The target is a WD40 repeat domain-containing protein from Nonomuraea, and the binder is a nanobody. All structures and binding outcomes here are computed estimates, and none has been measured.

Target sequence: MRVAKVPGQNSFMVASVALAADGRTVLAGYERGSVLVWDLSRGEQLATLPGHSSWIGGVALSDDGRVAVTISRGSGYVWNLADRRSPVRVGAIPRAGVDGEGLDLSADGRTAMIGGQLWNLSNPARPTLVNPVAKEVDGVSLSSDGQVALTTDGAGSATLWRIADPARPVKVAEVAGVGELDLDYLTMYDVKESPGSQATTRCRQ

Starting nanobody: EVQLVESGGGLVQAGESLRLSCAASGSTGGFLLIGWYRQPPGKQREGVAAIIVGVLLNYAESVKGRFAISKANAKNTVYLQMNSLRPEDTAVYYCKVQARNRSYWGQGTQVTVSS

Residues are numbered sequentially along each chain, not by an antibody scheme. The nanobody's CDR1 and CDR2 lie against a hydrophobic patch of the target that includes Val14, Val17, Leu19, Trp38 and Leu40. CDR3 makes mostly polar contacts, reaching from target Ala15 across to Asp104 and Val140. Each step alters the template, meaning the best design so far, and only an improvement is carried forward.

## Step 1: Y104W

Problem: Would Y104W alter how strongly the nanobody is predicted to bind?

Solution: No, essentially not. Neither tyrosine nor tryptophan at this CDR3 position holds a steady target contact, so the larger ring seems to add nothing. Binder Leu57 loses a backbone hydrogen bond to target Ala4, at no evident cost.

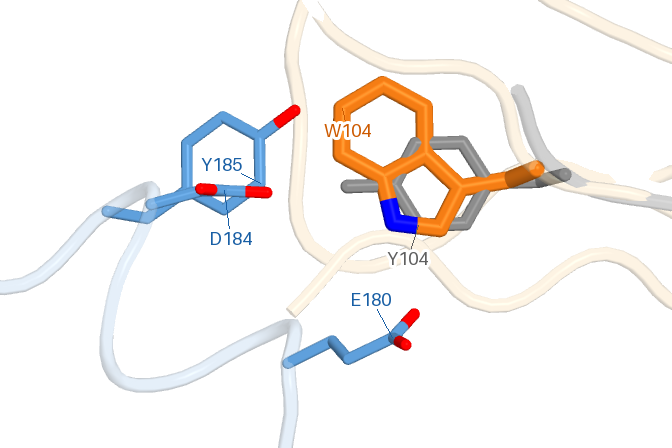
Y104W near target Glu180, Asp184 and Tyr185, with the old side chain gray, the new one orange and target residues blue. Here and below, any dashes link polar atoms that lie close in one sampled model; the text goes by what most predictions agree on, which may be fewer bonds.

## Step 2: V53A/L56I

Problem: Will V53A/L56I let the nanobody engage the target more strongly in the model?

Solution: Yes, and this becomes the template. In CDR2, Ala53 keeps valine's contact with target Leu40 but gives up Val26, while Ile56 keeps leucine's contacts with target Val6 and Trp38 but leaves Leu40.

The pose shifts. Binder Val55 moves its backbone pairing from target Ala4 to Val6, and binder Ile51 and Leu57 settle against target Lys5. Reshaping these nonpolar side chains may let the loop seat better, though neither change can be credited alone.

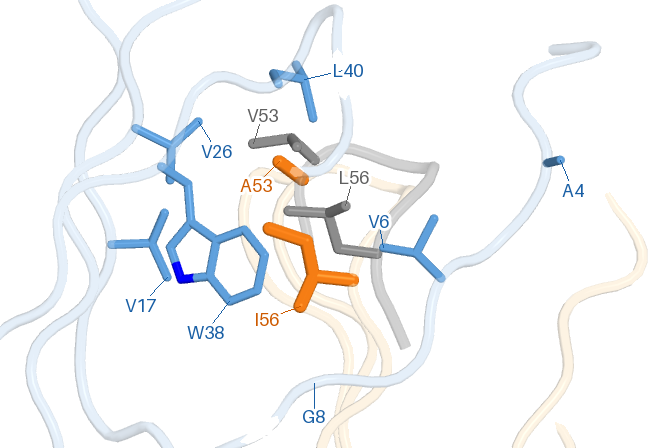
V53A and L56I with target Val6, Val26, Trp38 and Leu40.

## Step 3: L32T/Y59W

Problem: Is L32T/Y59W bad news for predicted binding?

Solution: Yes, very bad news. In CDR1, Leu32 rests on target Val17 and Leu19, whereas the shorter, polar threonine reaches only Val17. In CDR2, Tyr59 grazes target Ser11 and Met13, while tryptophan lies against Lys5. The binder shifts and loses backbone bonds to target Val6 and Gly8. Poorer hydrophobic cover is a plausible cause, but either change could be responsible.

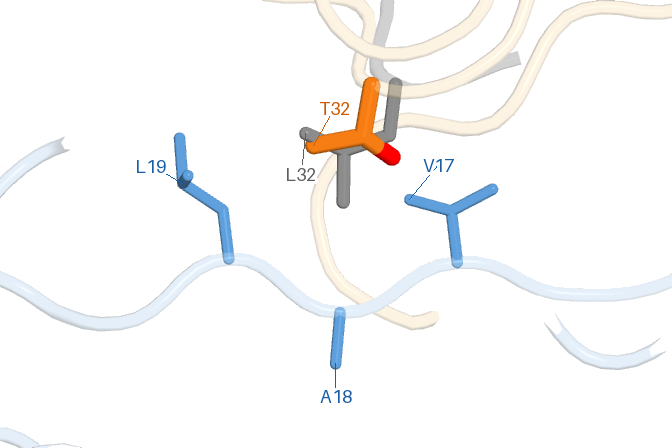
L32T beside target Val17, Ala18 and Leu19.

## Step 4: V55P

Problem: A quick check on V55P: is it a predicted gain, loss or wash?

Solution: A large loss. Val55 in CDR2 touches target Val3 and Leu40 and pairs with the backbone of Val6. Proline keeps only Leu40, and the pose moves, taking its neighbours off target Lys5 and Val6. With a rigid ring and no backbone NH, proline is probably unable to sustain the strand-like pairing.

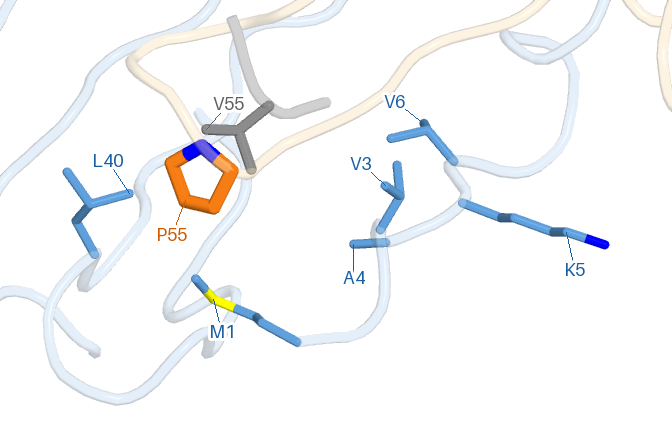
V55P with target Val3, Val6 and Leu40.

## Step 5: A99L

Problem: Does A99L reduce the predicted affinity?

Solution: No, it raises it, and Leu99 joins the template. Neither side chain at this CDR3 position touches the target steadily. Nearby, binder Asn101 gains a hydrogen bond to the backbone of target Leu103, while binder Tyr104 loses one to Gly179. Leucine may help by shaping the loop, but the contacts do not settle this.

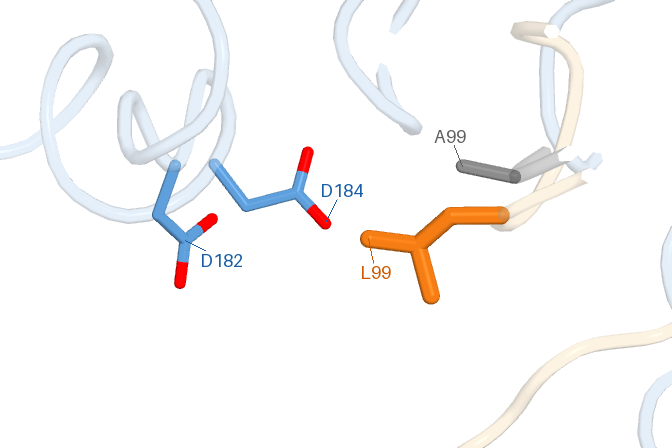
A99L near target Asp182 and Asp184.

## Step 6: L33V

Problem: How does L33V compare with the template in the model?

Solution: It falls far behind. Leu33 in CDR1 spans target Val14 and Val17, but valine, one carbon shorter, reaches only Val17. Binder Lys96 also loses its bond to target Ala15, and binder Asn101 trades its bond to target Leu103 for one to Asp104. This site seems to need reach as well as hydrophobicity.

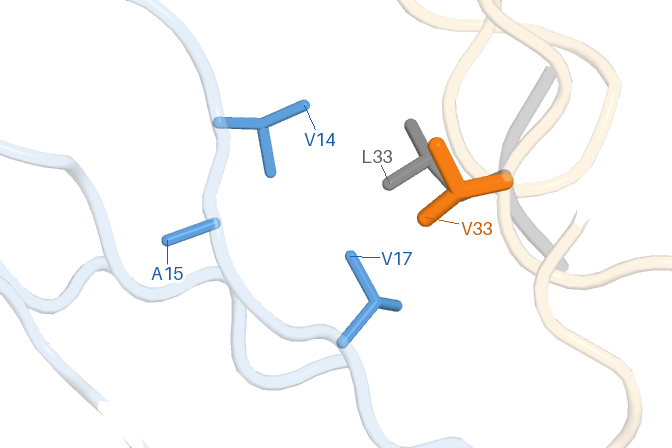
L33V with target Val14, Ala15 and Val17.

## Step 7: G26A/Y104L

Problem: Would G26A/Y104L make any difference to predicted binding?

Solution: Yes, it is much weaker. Position 26 in CDR1 has no steady target contact before or after. Leu104, unlike the tyrosine, presses on target Glu180, a poor partner for a nonpolar group. The pose shifts, and although binder Gln98 and Arg100 gain contacts, binder Asn101 leaves target Leu103 and Asp104. The loss cannot be assigned to one change.

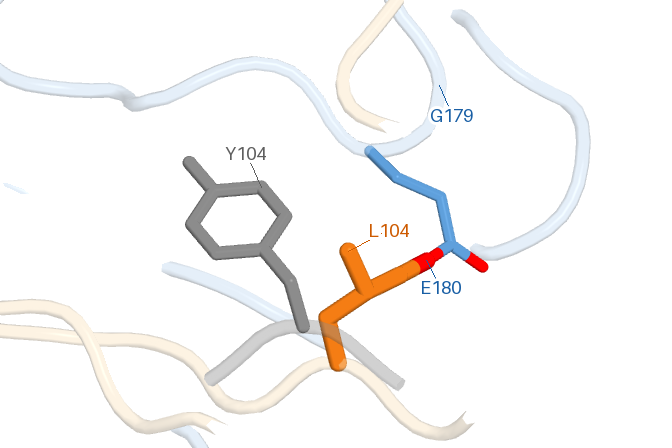
Y104L beside target Gly179 and Glu180.

## Step 8: N58E

Problem: Will N58E strengthen the modelled interaction?

Solution: No, it stays about as strong. Like asparagine, Glu58 in CDR2 touches target Met13 and bonds to the backbone of Val14. It also reaches target Tyr30 and hydrogen-bonds to it, while binder Leu32 slips off target Ala18. The added bond may merely offset that loss or the cost of taking a charge out of water.

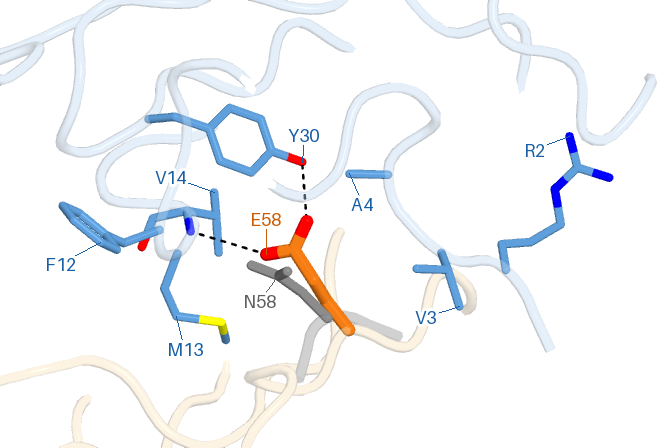
N58E with target Met13, Val14 and Tyr30.

## Step 9: G54N/N58E

Problem: Should we expect G54N/N58E to be bad news for binding?

Solution: No, it is predicted to be neither good nor bad. In CDR2, Asn54 brushes target Met1 where glycine had no steady contact, and binder Leu57 gains a backbone bond to target Arg2. Glu58 again bonds to target Tyr30, but now leaves Met13 and Val14. Position 58 appears to accept different polar partners.

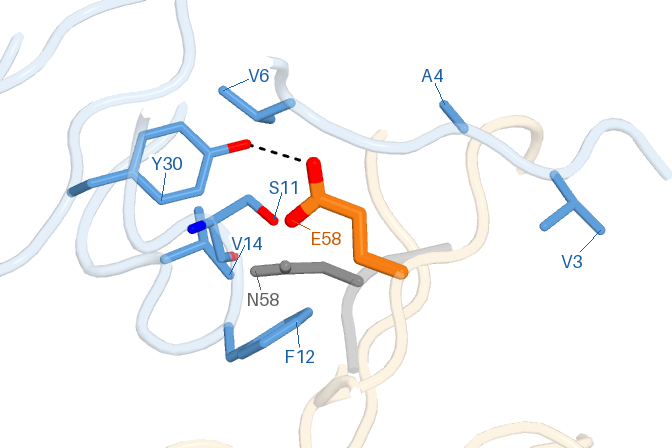
N58E with target Phe12, Val14 and Tyr30.

## Step 10: K96M

Problem: Is K96M a computed gain, loss or wash?

Solution: A heavy loss. Lys96 in CDR3 hydrogen-bonds to the backbone of target Ala15. Methionine is similar in length but has no amino group to offer a carbonyl, and it makes no steady contact. As the rest of the interface holds, this bond probably matters a great deal.

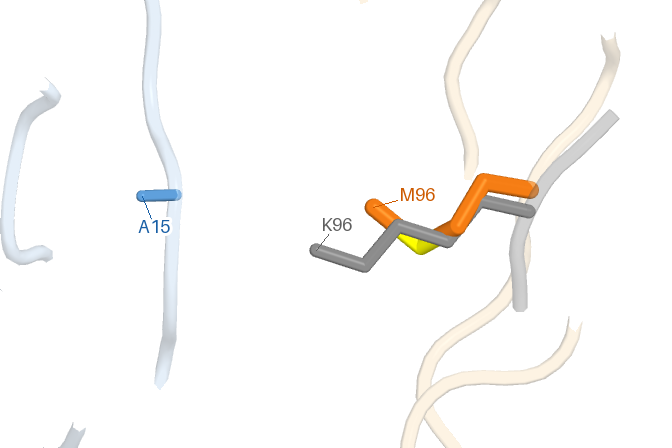
K96M beside target Ala15.

## Step 11: A53F

Problem: Does A53F lower the expected affinity?

Solution: Yes, it does. Ala53 in CDR2 touches only target Leu40, and phenylalanine adds Val17 and Val26. However, the pose shifts: binder Leu33 leaves target Val14 and Val17, and binder Ile52 leaves Val17 too. New framework contacts with target Trp55 and Glu31 do not compensate. The ring seems to win its contacts by displacing better ones.

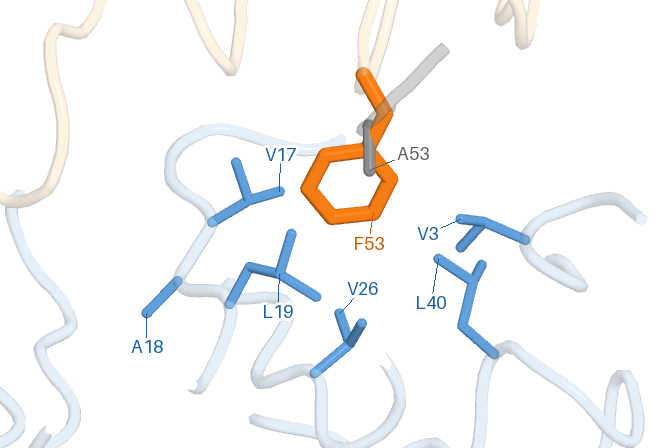
A53F among target Val17, Val26 and Leu40.

## Step 12: R102Q

Problem: How should R102Q perform against the template?

Solution: It probably matches it. Arg102 in CDR3 forms a salt bridge with target Asp138 in the starting design, but in the template it only skims Val140 and Ser141. Glutamine likewise skims target Gly139 and Val140, and binder Arg100 gains a bond to Ser141. The charge at 102 looks dispensable here.

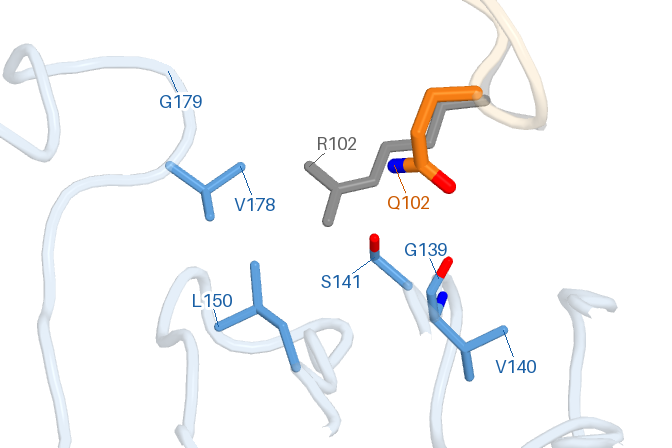
R102Q near target Gly139, Val140 and Ser141.

## Step 13: R102I

Problem: Would R102I bind any differently in the model?

Solution: No, much the same. Isoleucine brushes target Val140 and Ser141 just as arginine does, and framework Gly47 picks up a backbone bond to target Glu31. Charged, polar and nonpolar residues all fare alike at 102, suggesting that it is peripheral.

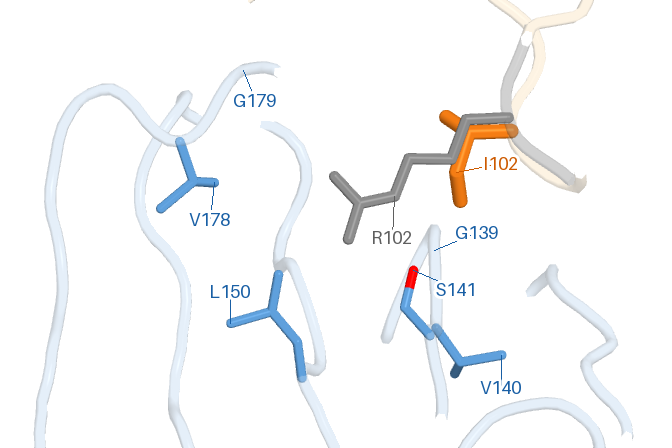
R102I near target Val140 and Ser141.

## Step 14: A53P

Problem: Will A53P give stronger predicted binding?

Solution: No, far weaker. Proline scarcely meets target Leu40, on which alanine rests. Binder Leu33 also comes off target Val17, and binder Ile56 off Trp38. Proline's constrained backbone probably distorts CDR2, so being small and nonpolar is not enough.

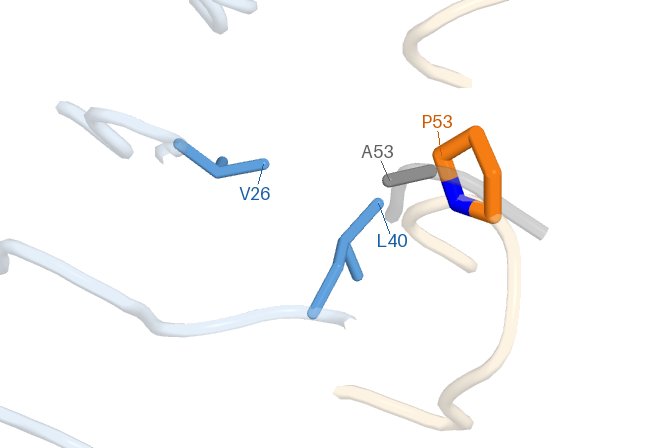
A53P with target Val26 and Leu40.

## Step 15: N101F

Problem: Does N101F spell trouble for modelled binding?

Solution: Yes, serious trouble. Asn101 in CDR3 hydrogen-bonds to the backbones of target Leu103 and Val140 and lies against Asp104. Phenylalanine instead contacts target Val140, Ser141, Leu150 and Thr152, and the pose shifts. Its ring cannot replace the amide's bonds, which likely help hold the loop in place.

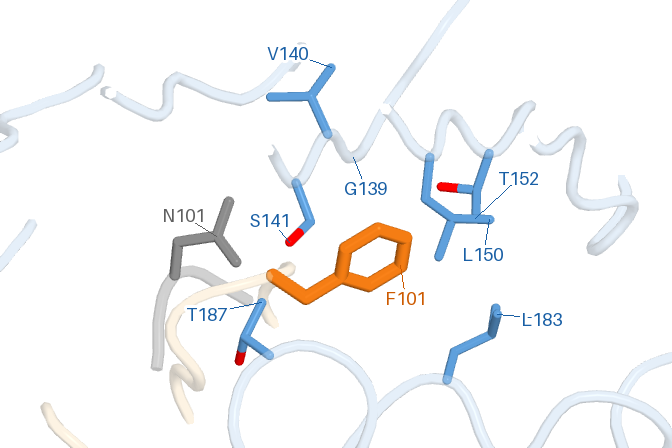
N101F with target Val140, Ser141, Leu150 and Thr152.

## Step 16: Y59M

Problem: Does the prediction make Y59M a gain, a loss or a wash?

Solution: A wash. Tyrosine and methionine at this CDR2 position both just graze target Met13, so the aromatic ring appears to contribute little.

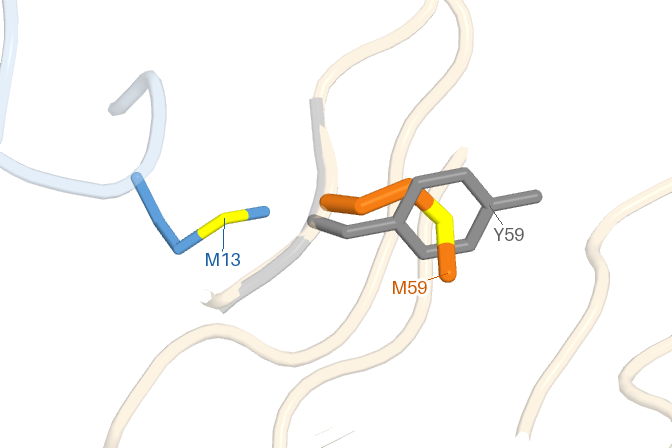
Y59M beside target Met13.

## What this target wants

The best design carries V53A/L56I/A99L and is predicted to bind far better than the start, with a confidently modelled interface.

Final nanobody: EVQLVESGGGLVQAGESLRLSCAASGSTGGFLLIGWYRQPPGKQREGVAAIIAGVILNYAESVKGRFAISKANAKNTVYLQMNSLRPEDTAVYYCKVQLRNRSYWGQGTQVTVSS

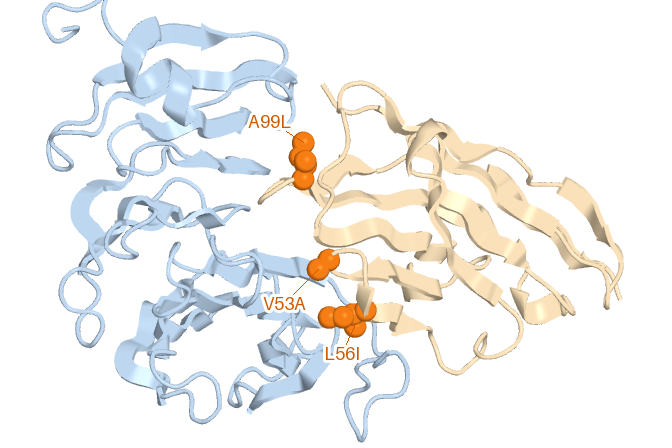
The final complex, with the target pale blue, the binder pale orange and side chains that differ from the start as orange spheres.

The predictions favor aliphatic side chains over the target's hydrophobic patch. Binder Leu33 and Ile52 cover target Val14 and Val17, binder Leu32 extends to Leu19, and binder Ala53, Val55 and Ile56 gather around target Leu40 and Trp38.

They also favor polar groups that meet the target's backbone: binder Lys96 at Ala15 and binder Asn101 at Leu103 and Val140. Binder Tyr37, Gln98 and Arg100 add bonds to target Val14, Val17 and Asp104, though their worth is untested. Leucine is preferred to alanine at binder position 99, apparently indirectly, while positions 58, 59 and 102 tolerate some variety.

The computed results argue against shortening Leu33, placing proline at 53 or 55, putting a bulky ring at 53, or replacing Lys96 or Asn101 with nonpolar residues.